The starting design was a 122-residue nanobody directed at an NFACT RNA-binding domain-containing protein from a viral metagenome, of which the sequence here may be a single domain. All structures and binding effects described below were computed, and none was measured. Residues are numbered sequentially along each chain, without an antibody numbering scheme.

Target sequence: MKKIPRYIESLKSDVIFEVGENAEENFQIIDHSVFTPDDLWFHVQGFSSCHVIAKIHGMELTKKQIHQVVTQGCMLAKQYSRYSYMVNLVVIYTKIKNIKKTDIVGRVYSKEVKSRIL

Starting nanobody: QVQLQESGGGLVQPGGSLRLSCSASGSLSSMKVVGWYRQALGKQRELVANIFSNGITYYIDSVKGRFTISRDNAKNMVYLQMNSLKPEDTAVYFCNAERIYNDPGSDGDDYWGQGTQVTVSS

Computed backbone of the complex, before any changes:
């Protein structure tokens, strides 16, 4: 599990991102976020890739600050993916509360997802 | 569920050629991307080449122009033609395939072979 600080200019502070390095860690991110339902979760759409979570639960962020956090989370999800060389890679994100695990590792139900094309 | 098996590795002189093959025990046509990775002794596994279901290919710079990836969906085979081999190409080569699922948040199914050794030595 990597913990990566990213400076958010409009906040004048770092936001911590967690990056799962394998399927077990990706599922641990979902488990540990049960008490932080408003953290943002990021994933490369459809591919097996890391899960990224922005640890923002409990923070009162402006729209501009959220936009900057999302930019950093999407960049991290692409950077740590096996497909970082692709143009137009789609990264999805949502609040972690919108992600539910299934009985199959790597399979989730997701809702209210938004996307960025990088 | 899907098993991948590499073959075609071996010992070759610099400037020589090898053709790696990867057989899949299931339908290769259902895979969004198929590729070859390699791992040299004491190094991390690195991408060599990918071929996507739409036919688009990607190669790392160090193999571009020397290696060609192809797939034969009817035979469930993936190939890596390696020409003008160099000592730095020495590694275990792994076949990889990934199937994607309808739910955008889910990981795909990720399949790996056990690897085949390629040794380029004068």
């Amino acid at each position: 599990m990597k913990k990566i600080p990213r400076y958010i200019e409009s906040l004048k502070s770092d936001v911590i991102f967690e990056v799962g390095e394998n399927a077990e860690e990706n599922f641990q991110i979902i488990d540990h976020s049960v008490f932080t339902p408003d953290d943002l979760w990021f994933h490369v759409q459809g591919f097996s890739s890391c899960h990224v979570i922005a640890k923002i639960h409990g923070m009162e962020l402006t729209k501009k600050q959220i936009h900057q956090v999302v930019t950093q989370g999407c960049m991290l999800a692409k950077q740590y993916s096996r497909y970082s060389y692709m143009v137009n890679l789609v990264v999805i994100y949502t609040k972690i509360k919108n992600i539910k695990k299934t009985d199959i590792v790597g399979r989730v139900y997701s809702k209210e997802v938004k996307s960025r094309i990088l | 569920q899907v098993q991948l098996q590499e073959s075609g590795g071996g010992l070759v002189q610099p400037g020589g050629s090898l053709r790696l093959s990867c057989s899949a025990s299931g339908s290769l046509s259902s895979m969004k991307v198929v590729g070859w990775y390699r791992q040299a002794l004491g190094k991390q596994r690195e991408l060599v080449a990918n071929i996507f279901s739409n036919g688009i290919t990607y190669y790392i710079d160090s193999v571009k122009g020397r290696f060609t990836i192809s797939r034969d969906n009817a035979k469930n085979m993936v190939y890596l033609q390696m020409n003008s081999l160099k000592p730095e190409d020495t590694a275990v080569y792994f076949c990889n395939a990934e199937r994607i699922y309808n739910d955008p948040g889910s990981d795909g199914d990720d399949y790996w072979g056990q690897g085949t050794q390629v040794t380029v030595s004068s």

The nanobody's CDR3 lay along the target's loop from Gln45 to Ser48 and its stretch from Gly106 to Ser110. Acidic CDR3 residues formed salt bridges, Glu98 and Asp110 with the target's Arg82, and Asp109 with the target's Arg107. CDR2 met the target's Tyr83, Tyr85 and Met86, while CDR1 touched its Phe47 and Tyr83. Each trial swapped nanobody residues in the running best, initially this design.

Trial 1 put tryptophan in place of Asn50 and threonine in place of Ile100, and the variant ranked lower than the start. Asn50, in CDR2, had hydrogen-bonded to the target's Tyr85, and Ile100, in CDR3, had rested against its Gly46 and Phe47. The variant could not be placed reliably, so its new contacts were unknown. Crowding by the indole or loss of nonpolar surface at position 100 could have been responsible.

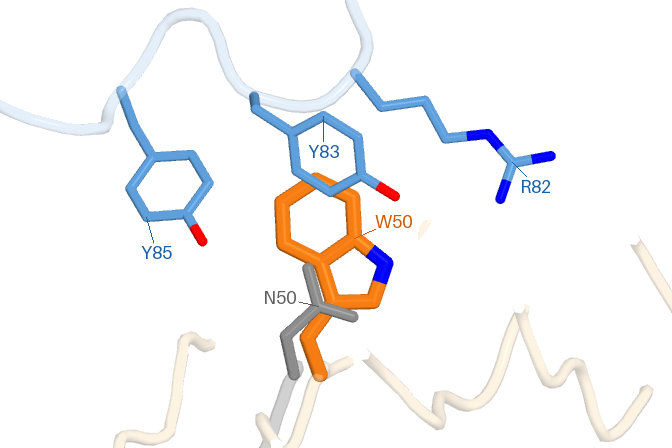
Tryptophan in place of Asn50 near the target's Arg82, Tyr83 and Tyr85, with the old side chain gray, the new one orange and target residues blue. Dashes in these pictures mark polar contacts in a single prediction; the description keeps to bonds found in a majority of the models.

With tryptophan in place of Phe52 and proline in place of Ile100, trial 2 was predicted to bind better. In CDR2, Trp52 kept the phenylalanine's contacts with the target's Tyr83 and Met86 and reached Phe47, but lost Tyr85, as did the framework's Leu47. Pro100 still lay against the target's Gly46 and Phe47, and its neighbor Tyr101 gained a backbone-to-backbone hydrogen bond with that glycine. The broader ring may have suited this aromatic patch, and proline may have steadied CDR3, though neither effect was isolated. Both swaps were carried forward.

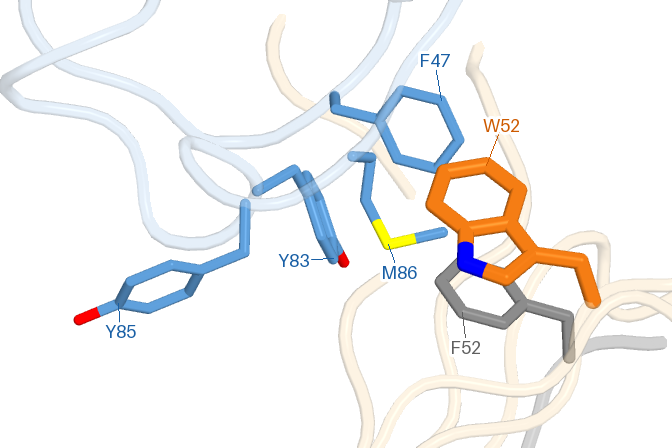
Tryptophan in place of Phe52, with the target's Phe47, Tyr83, Tyr85 and Met86.

Computed binding fell sharply in trial 3, which had glutamate in place of Asn96 and aspartate in place of Glu98. In the running best, Asn96 only grazed the target's Arg82, whereas Glu98 formed a salt bridge with it, hydrogen-bonded to Ser48 and Tyr83, and leaned on Phe47. No dependable structure emerged. Aspartate may have been too short to span those partners, or the added charge at position 96 may have repelled nearby acids.

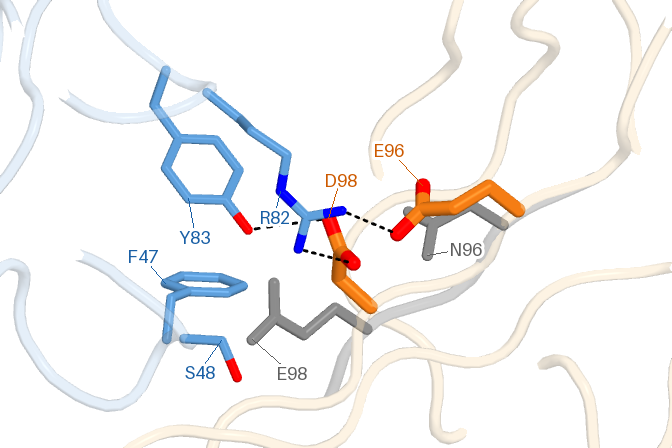
Aspartate in place of Glu98 and glutamate in place of Asn96, with the target's Phe47, Ser48, Arg82 and Tyr83.

Trial 4, tyrosine in place of Asp107 in CDR3, was computed to be strongly unfavorable. The aspartate had hydrogen-bonded to the target's His43 and nestled against Ser48 and Gly106, with its backbone bonded to the target's Gly106 and Arg107. The variant's position was uncertain, but a large ring probably could not fit where a short carboxylate had.

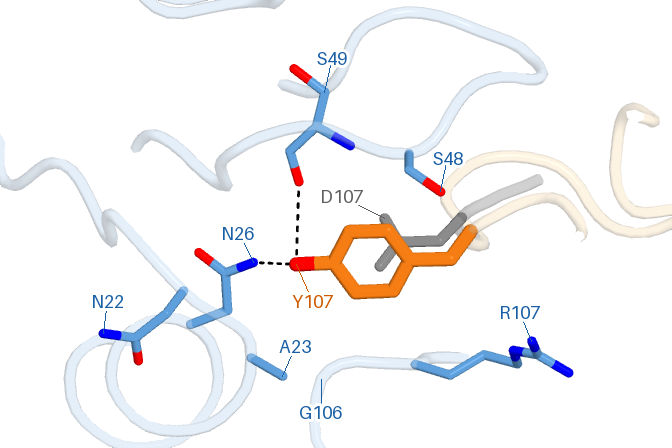
Tyrosine in place of Asp107, with target residues including Ser48, Ser49, Gly106 and Arg107.

Glutamine in place of Ser106, in trial 5, ranked far lower. This CDR3 serine had lain against the target's Arg107 and hydrogen-bonded to the backbone of Val108. Glutamine can also form hydrogen bonds, but its polar group sits farther out, so the site seemed to need a short reach. No trustworthy pose was available to confirm that.

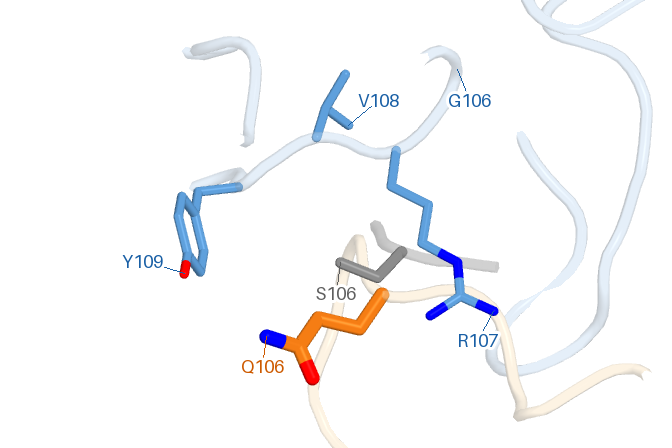
Glutamine in place of Ser106, beside the target's Gly106, Arg107, Val108 and Tyr109.

Trial 6 combined serine in place of Gly105 with serine in place of Asp107 and was predicted to bind much worse, with no settled placement. Gly105, also in CDR3, had lightly brushed the target's Trp41, His43, Ile92, Val108 and Ser110. Even a small side chain might have crowded that spot, but losing the carboxylate that bonded to the target's His43 was an equally possible cause.

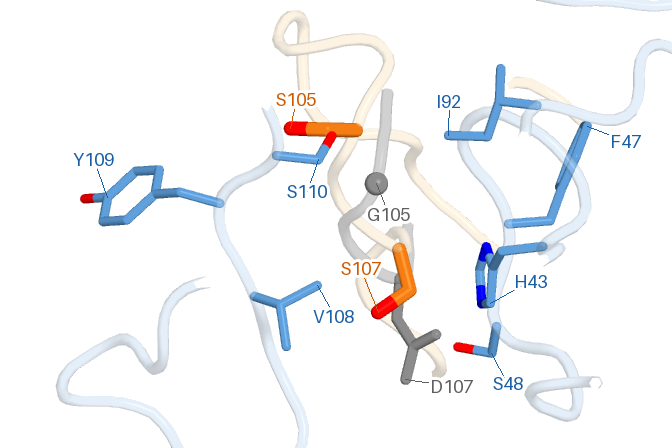
Serine in place of both Gly105 and Asp107, with target residues including His43, Ser48, Ile92 and Val108.

In trial 7, asparagine in place of Trp52 was expected to reduce affinity greatly. The tryptophan had covered the target's Phe47, Tyr83 and Met86, and without it the complex could not be modelled with any certainty. A small polar amide presumably offered these aromatic and nonpolar side chains too little surface.

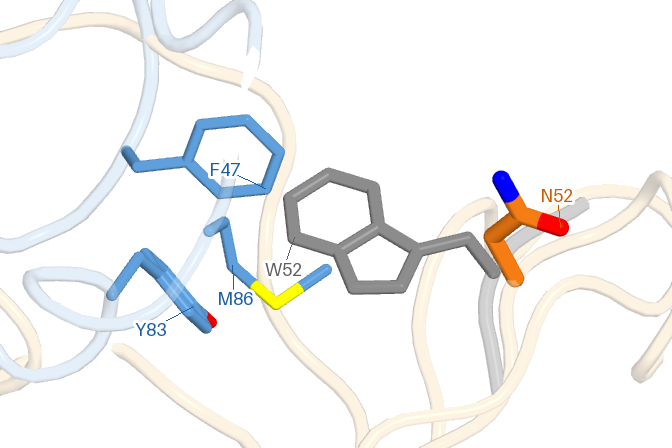
Asparagine in place of Trp52, laid onto the earlier design's pose, with the target's Phe47, Tyr83 and Met86.

Trial 8 placed tryptophan in place of Gly105 and alanine in place of Ser106, and computed binding went far down. The largest side chain now stood where glycine had skimmed the target's strands, and alanine lacked a hydroxyl to offer the backbone of the target's Val108. Either could explain the result, and the pose was too uncertain to tell.

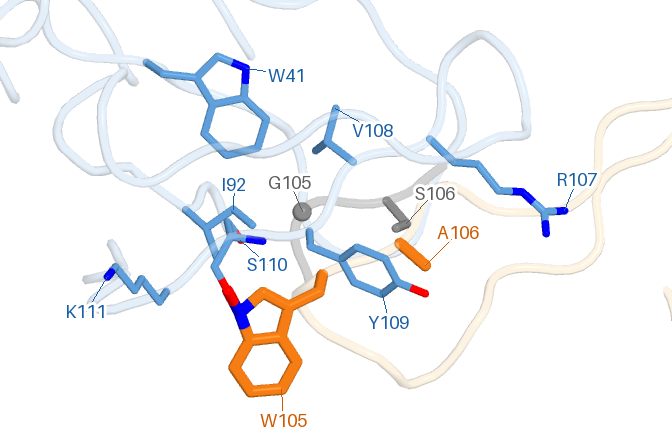
Tryptophan in place of Gly105 and alanine in place of Ser106, with target residues including Trp41, Ile92, Val108 and Ser110.

Arginine in place of Gly105, together with aspartate in place of Ser106, was computed to be very unfavorable in trial 9. An acid beside the target's Arg107 might look complementary, but aspartate cannot donate a hydrogen bond to a backbone carbonyl as serine can. Arginine also brought bulk and charge near the target's Trp41 and Ile92. Without a reliable structure, both remained conjectures.

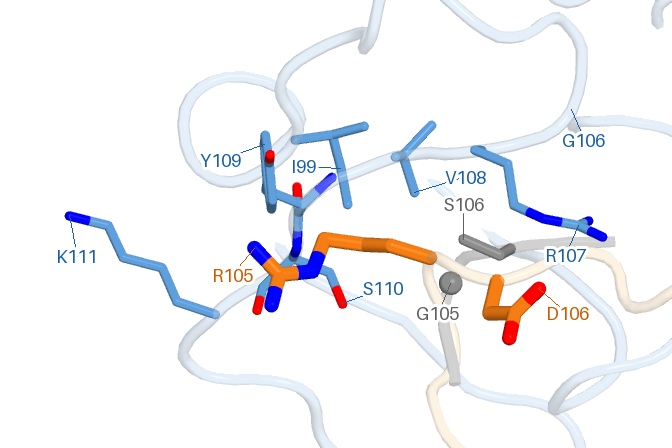
Arginine in place of Gly105 and aspartate in place of Ser106, laid onto the earlier design's pose, with target residues including Arg107, Val108, Tyr109 and Ser110.

Trial 10, with glycine in place of Asp110, ranked far below the running best and gave no clear binding arrangement. This CDR3 aspartate had formed a salt bridge with the target's Arg82. Glycine removed the charge and may also have loosened the base of the loop.

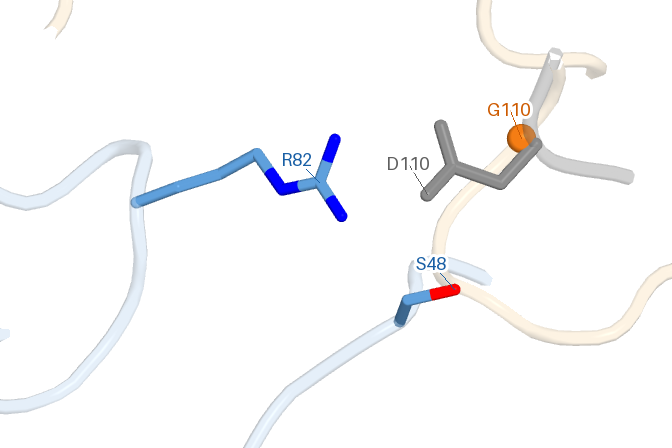
Glycine in place of Asp110, laid onto the earlier design's pose, with the target's Ser48 and Arg82.

For trial 11, glutamine in place of Arg99 and asparagine in place of Asp107 were expected to reduce affinity by a wide margin. Arg99, in CDR3, had made only glancing contact with the target's Gly46. Asparagine nearly matches aspartate in shape, which suggested that charge mattered beside the target's His43. However, the placement was unresolved, and Arg99 could have been supporting the loop itself.

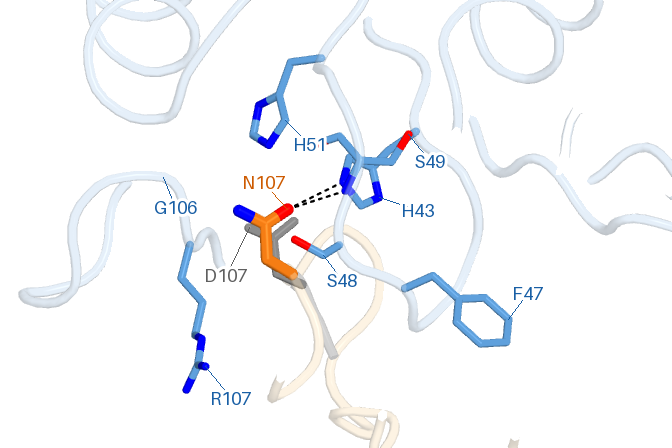
Asparagine in place of Asp107, with target residues including His43, Ser48, Gly106 and Arg107.

Valine in place of Asp103, in trial 12, was predicted to bind far worse. This CDR3 aspartate had hydrogen-bonded to the target's Ser110, which valine's branched, nonpolar side chain cannot do. Loss of that polar anchor was the likely reason, although the variant yielded no usable pose.

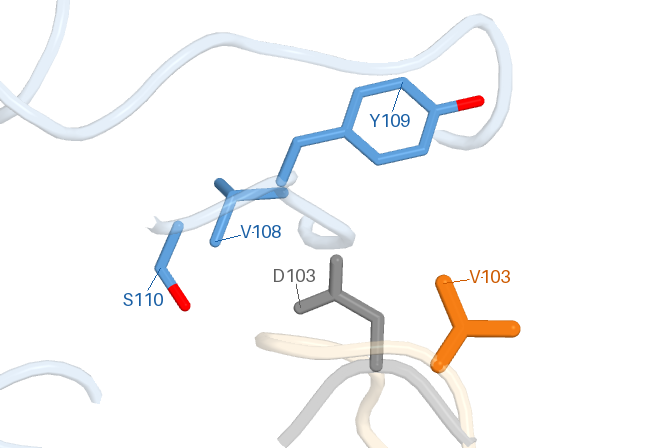
Valine in place of Asp103, beside the target's Val108, Tyr109 and Ser110.

Trial 13 had serine in place of Asn50, and computed binding went up greatly. In the running best, Asn50 no longer bonded to the target's Tyr85 and only brushed Tyr83. Serine restored the hydrogen bond to Tyr85, and the nanobody's Leu47 and Trp52 both came into contact with that ring. The shorter side chain apparently left room for the tyrosine to settle among them while still offering a polar partner. The swap joined the running best.

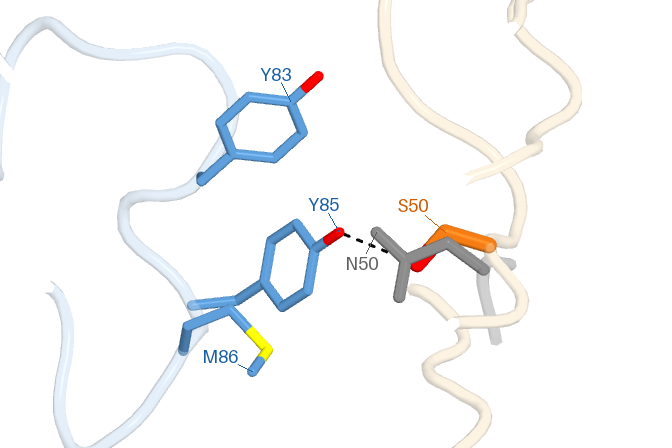
Serine in place of Asn50, with the target's Tyr83, Tyr85 and Met86.

Leucine in place of Tyr58 and arginine in place of Gly105 made trial 14 rank much lower, with no credible placement. Tyr58, in CDR2, had rested against the target's Tyr85, and the backbone of Gly105 now hydrogen-bonded to the target's His43 and Ser110. Arginine may have pushed that backbone away, while leucine gave up an aromatic contact. Their shares could not be separated.

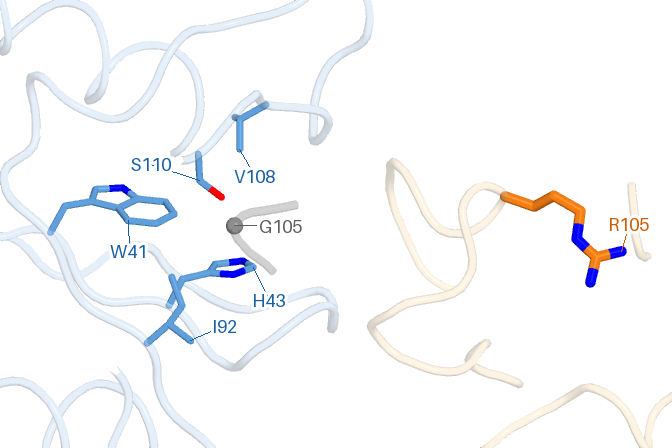
Arginine in place of Gly105, laid onto the earlier design's pose, with the target's Trp41, His43, Ile92, Val108 and Ser110.

In trial 15, glutamine in place of Asp110 was computed to be unfavorable. The salt bridge with the target's Arg82 became a neutral hydrogen bond, and the framework's Tyr37 went from resting against that arginine to hydrogen-bonding with it. The nanobody's Pro104 gained contact with the target's Ile92, while Gly105 lost its bond to Ser110. Taken with the glycine result, this suggested that a polar group could stand in only partly for the negative charge.

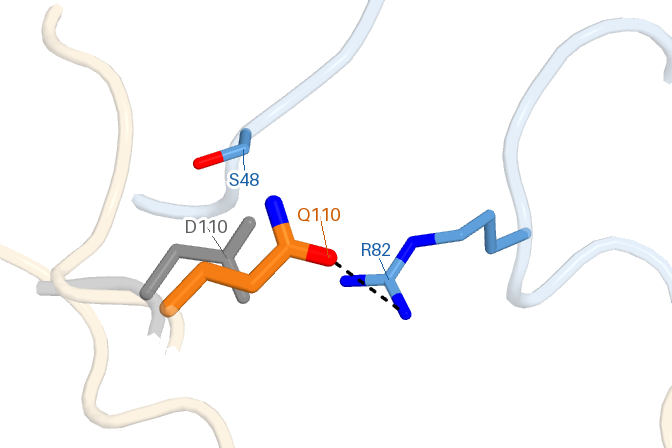
Glutamine in place of Asp110, with the target's Ser48 and Arg82.

Trial 16, with lysine in place of Asn102 and glutamate in place of Asp103, was expected to enhance affinity. Neither residue at CDR3 position 102 touched the target consistently. Glu103 kept the hydrogen bonds to the side chain and backbone of the target's Ser110 but gave up contact with Tyr109. As in the previous trial, Pro104 reached the target's Ile92 and Gly105 lost its bond to Ser110, so the contacts did not explain the gain. Both swaps were kept.

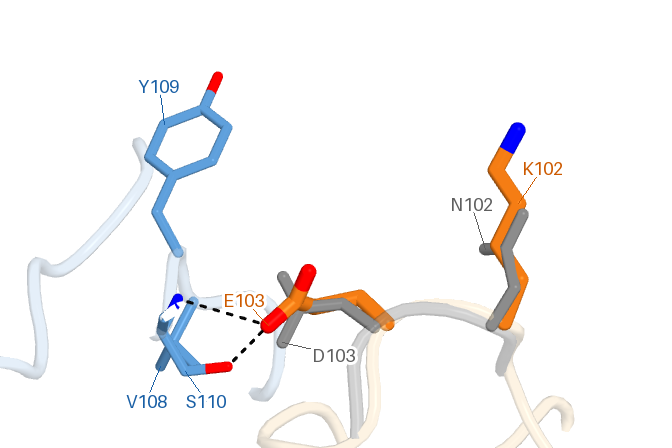
Glutamate in place of Asp103 and lysine in place of Asn102, with the target's Val108, Tyr109 and Ser110.

Computed binding dropped steeply in trial 17, which put leucine in place of Glu98 and arginine in place of Ser106. Leucine could not reproduce the salt bridge to the target's Arg82 or the hydrogen bonds to Ser48 and Tyr83. Arginine set a long, positive side chain beside the target's own Arg107. The structure was indeterminate, and either change might have sufficed.

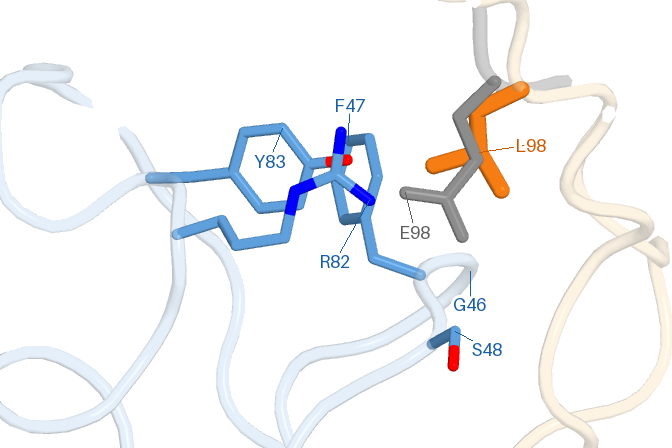
Leucine in place of Glu98, with the target's Gly46, Phe47, Ser48, Arg82 and Tyr83.

Trial 18, arginine in place of Ser50 and asparagine in place of Gly105, was predicted to bind much worse and could not be positioned reliably. Ser50 had hydrogen-bonded to the target's Tyr85, and Gly105 had lain lightly against the strands around its His43 and Val108. Both swaps enlarged small residues, so crowding at either site was plausible.

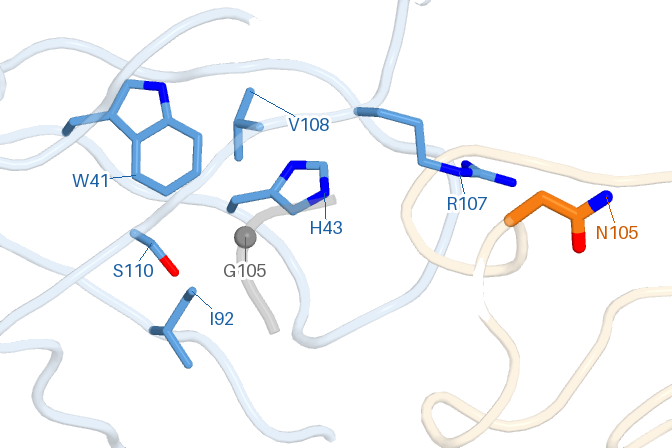
Asparagine in place of Gly105, laid onto the earlier design's pose, with target residues including Trp41, His43, Ile92 and Ser110.

The overall best was the design from trial 16, carrying Ser50, Trp52, Pro100, Lys102 and Glu103. It ranked far higher than the start, and its interface was predicted with confidence.

Final nanobody: QVQLQESGGGLVQPGGSLRLSCSASGSLSSMKVVGWYRQALGKQRELVASIWSNGITYYIDSVKGRFTISRDNAKNMVYLQMNSLKPEDTAVYFCNAERPYKEPGSDGDDYWGQGTQVTVSS

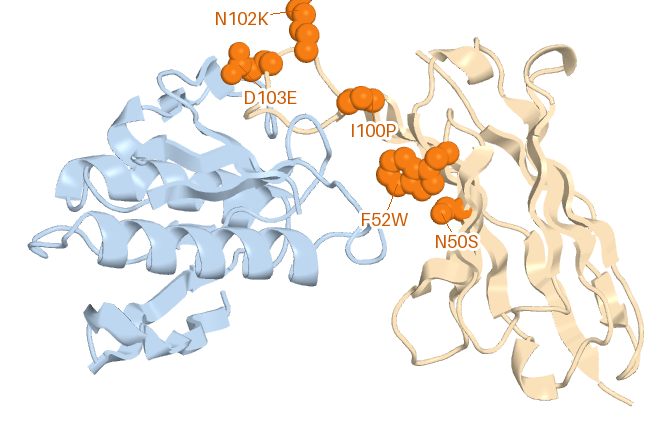
The whole final complex, with the target pale blue, the nanobody pale orange and the side chains that differ from the start as orange spheres.

Against the target's Tyr83, Tyr85 and Met86, the predictions favored a large aromatic at nanobody position 52 beside a small hydrogen-bonding residue at 50, with Leu47 and Tyr58 also resting on the target's Tyr85. Serine at 50 was the only gain traced to a single swap. Proline at 100 suited the target's Gly46 and Phe47, though it was tested only alongside Trp52.

In CDR3, the predictions favored acids: Glu98 and Asp110 facing the target's Arg82, Asp107 at its His43, and aspartate or glutamate at 103 for its Ser110. They also favored keeping Gly105 and Ser106 against the target's strands, although Gly105 and Glu98 were only ever changed in paired swaps. The changes to avoid, on these predictions, were neutralizing those acids, adding bulk at positions 105 to 107 or at 50, and replacing the aromatic at 52 with a small polar side chain.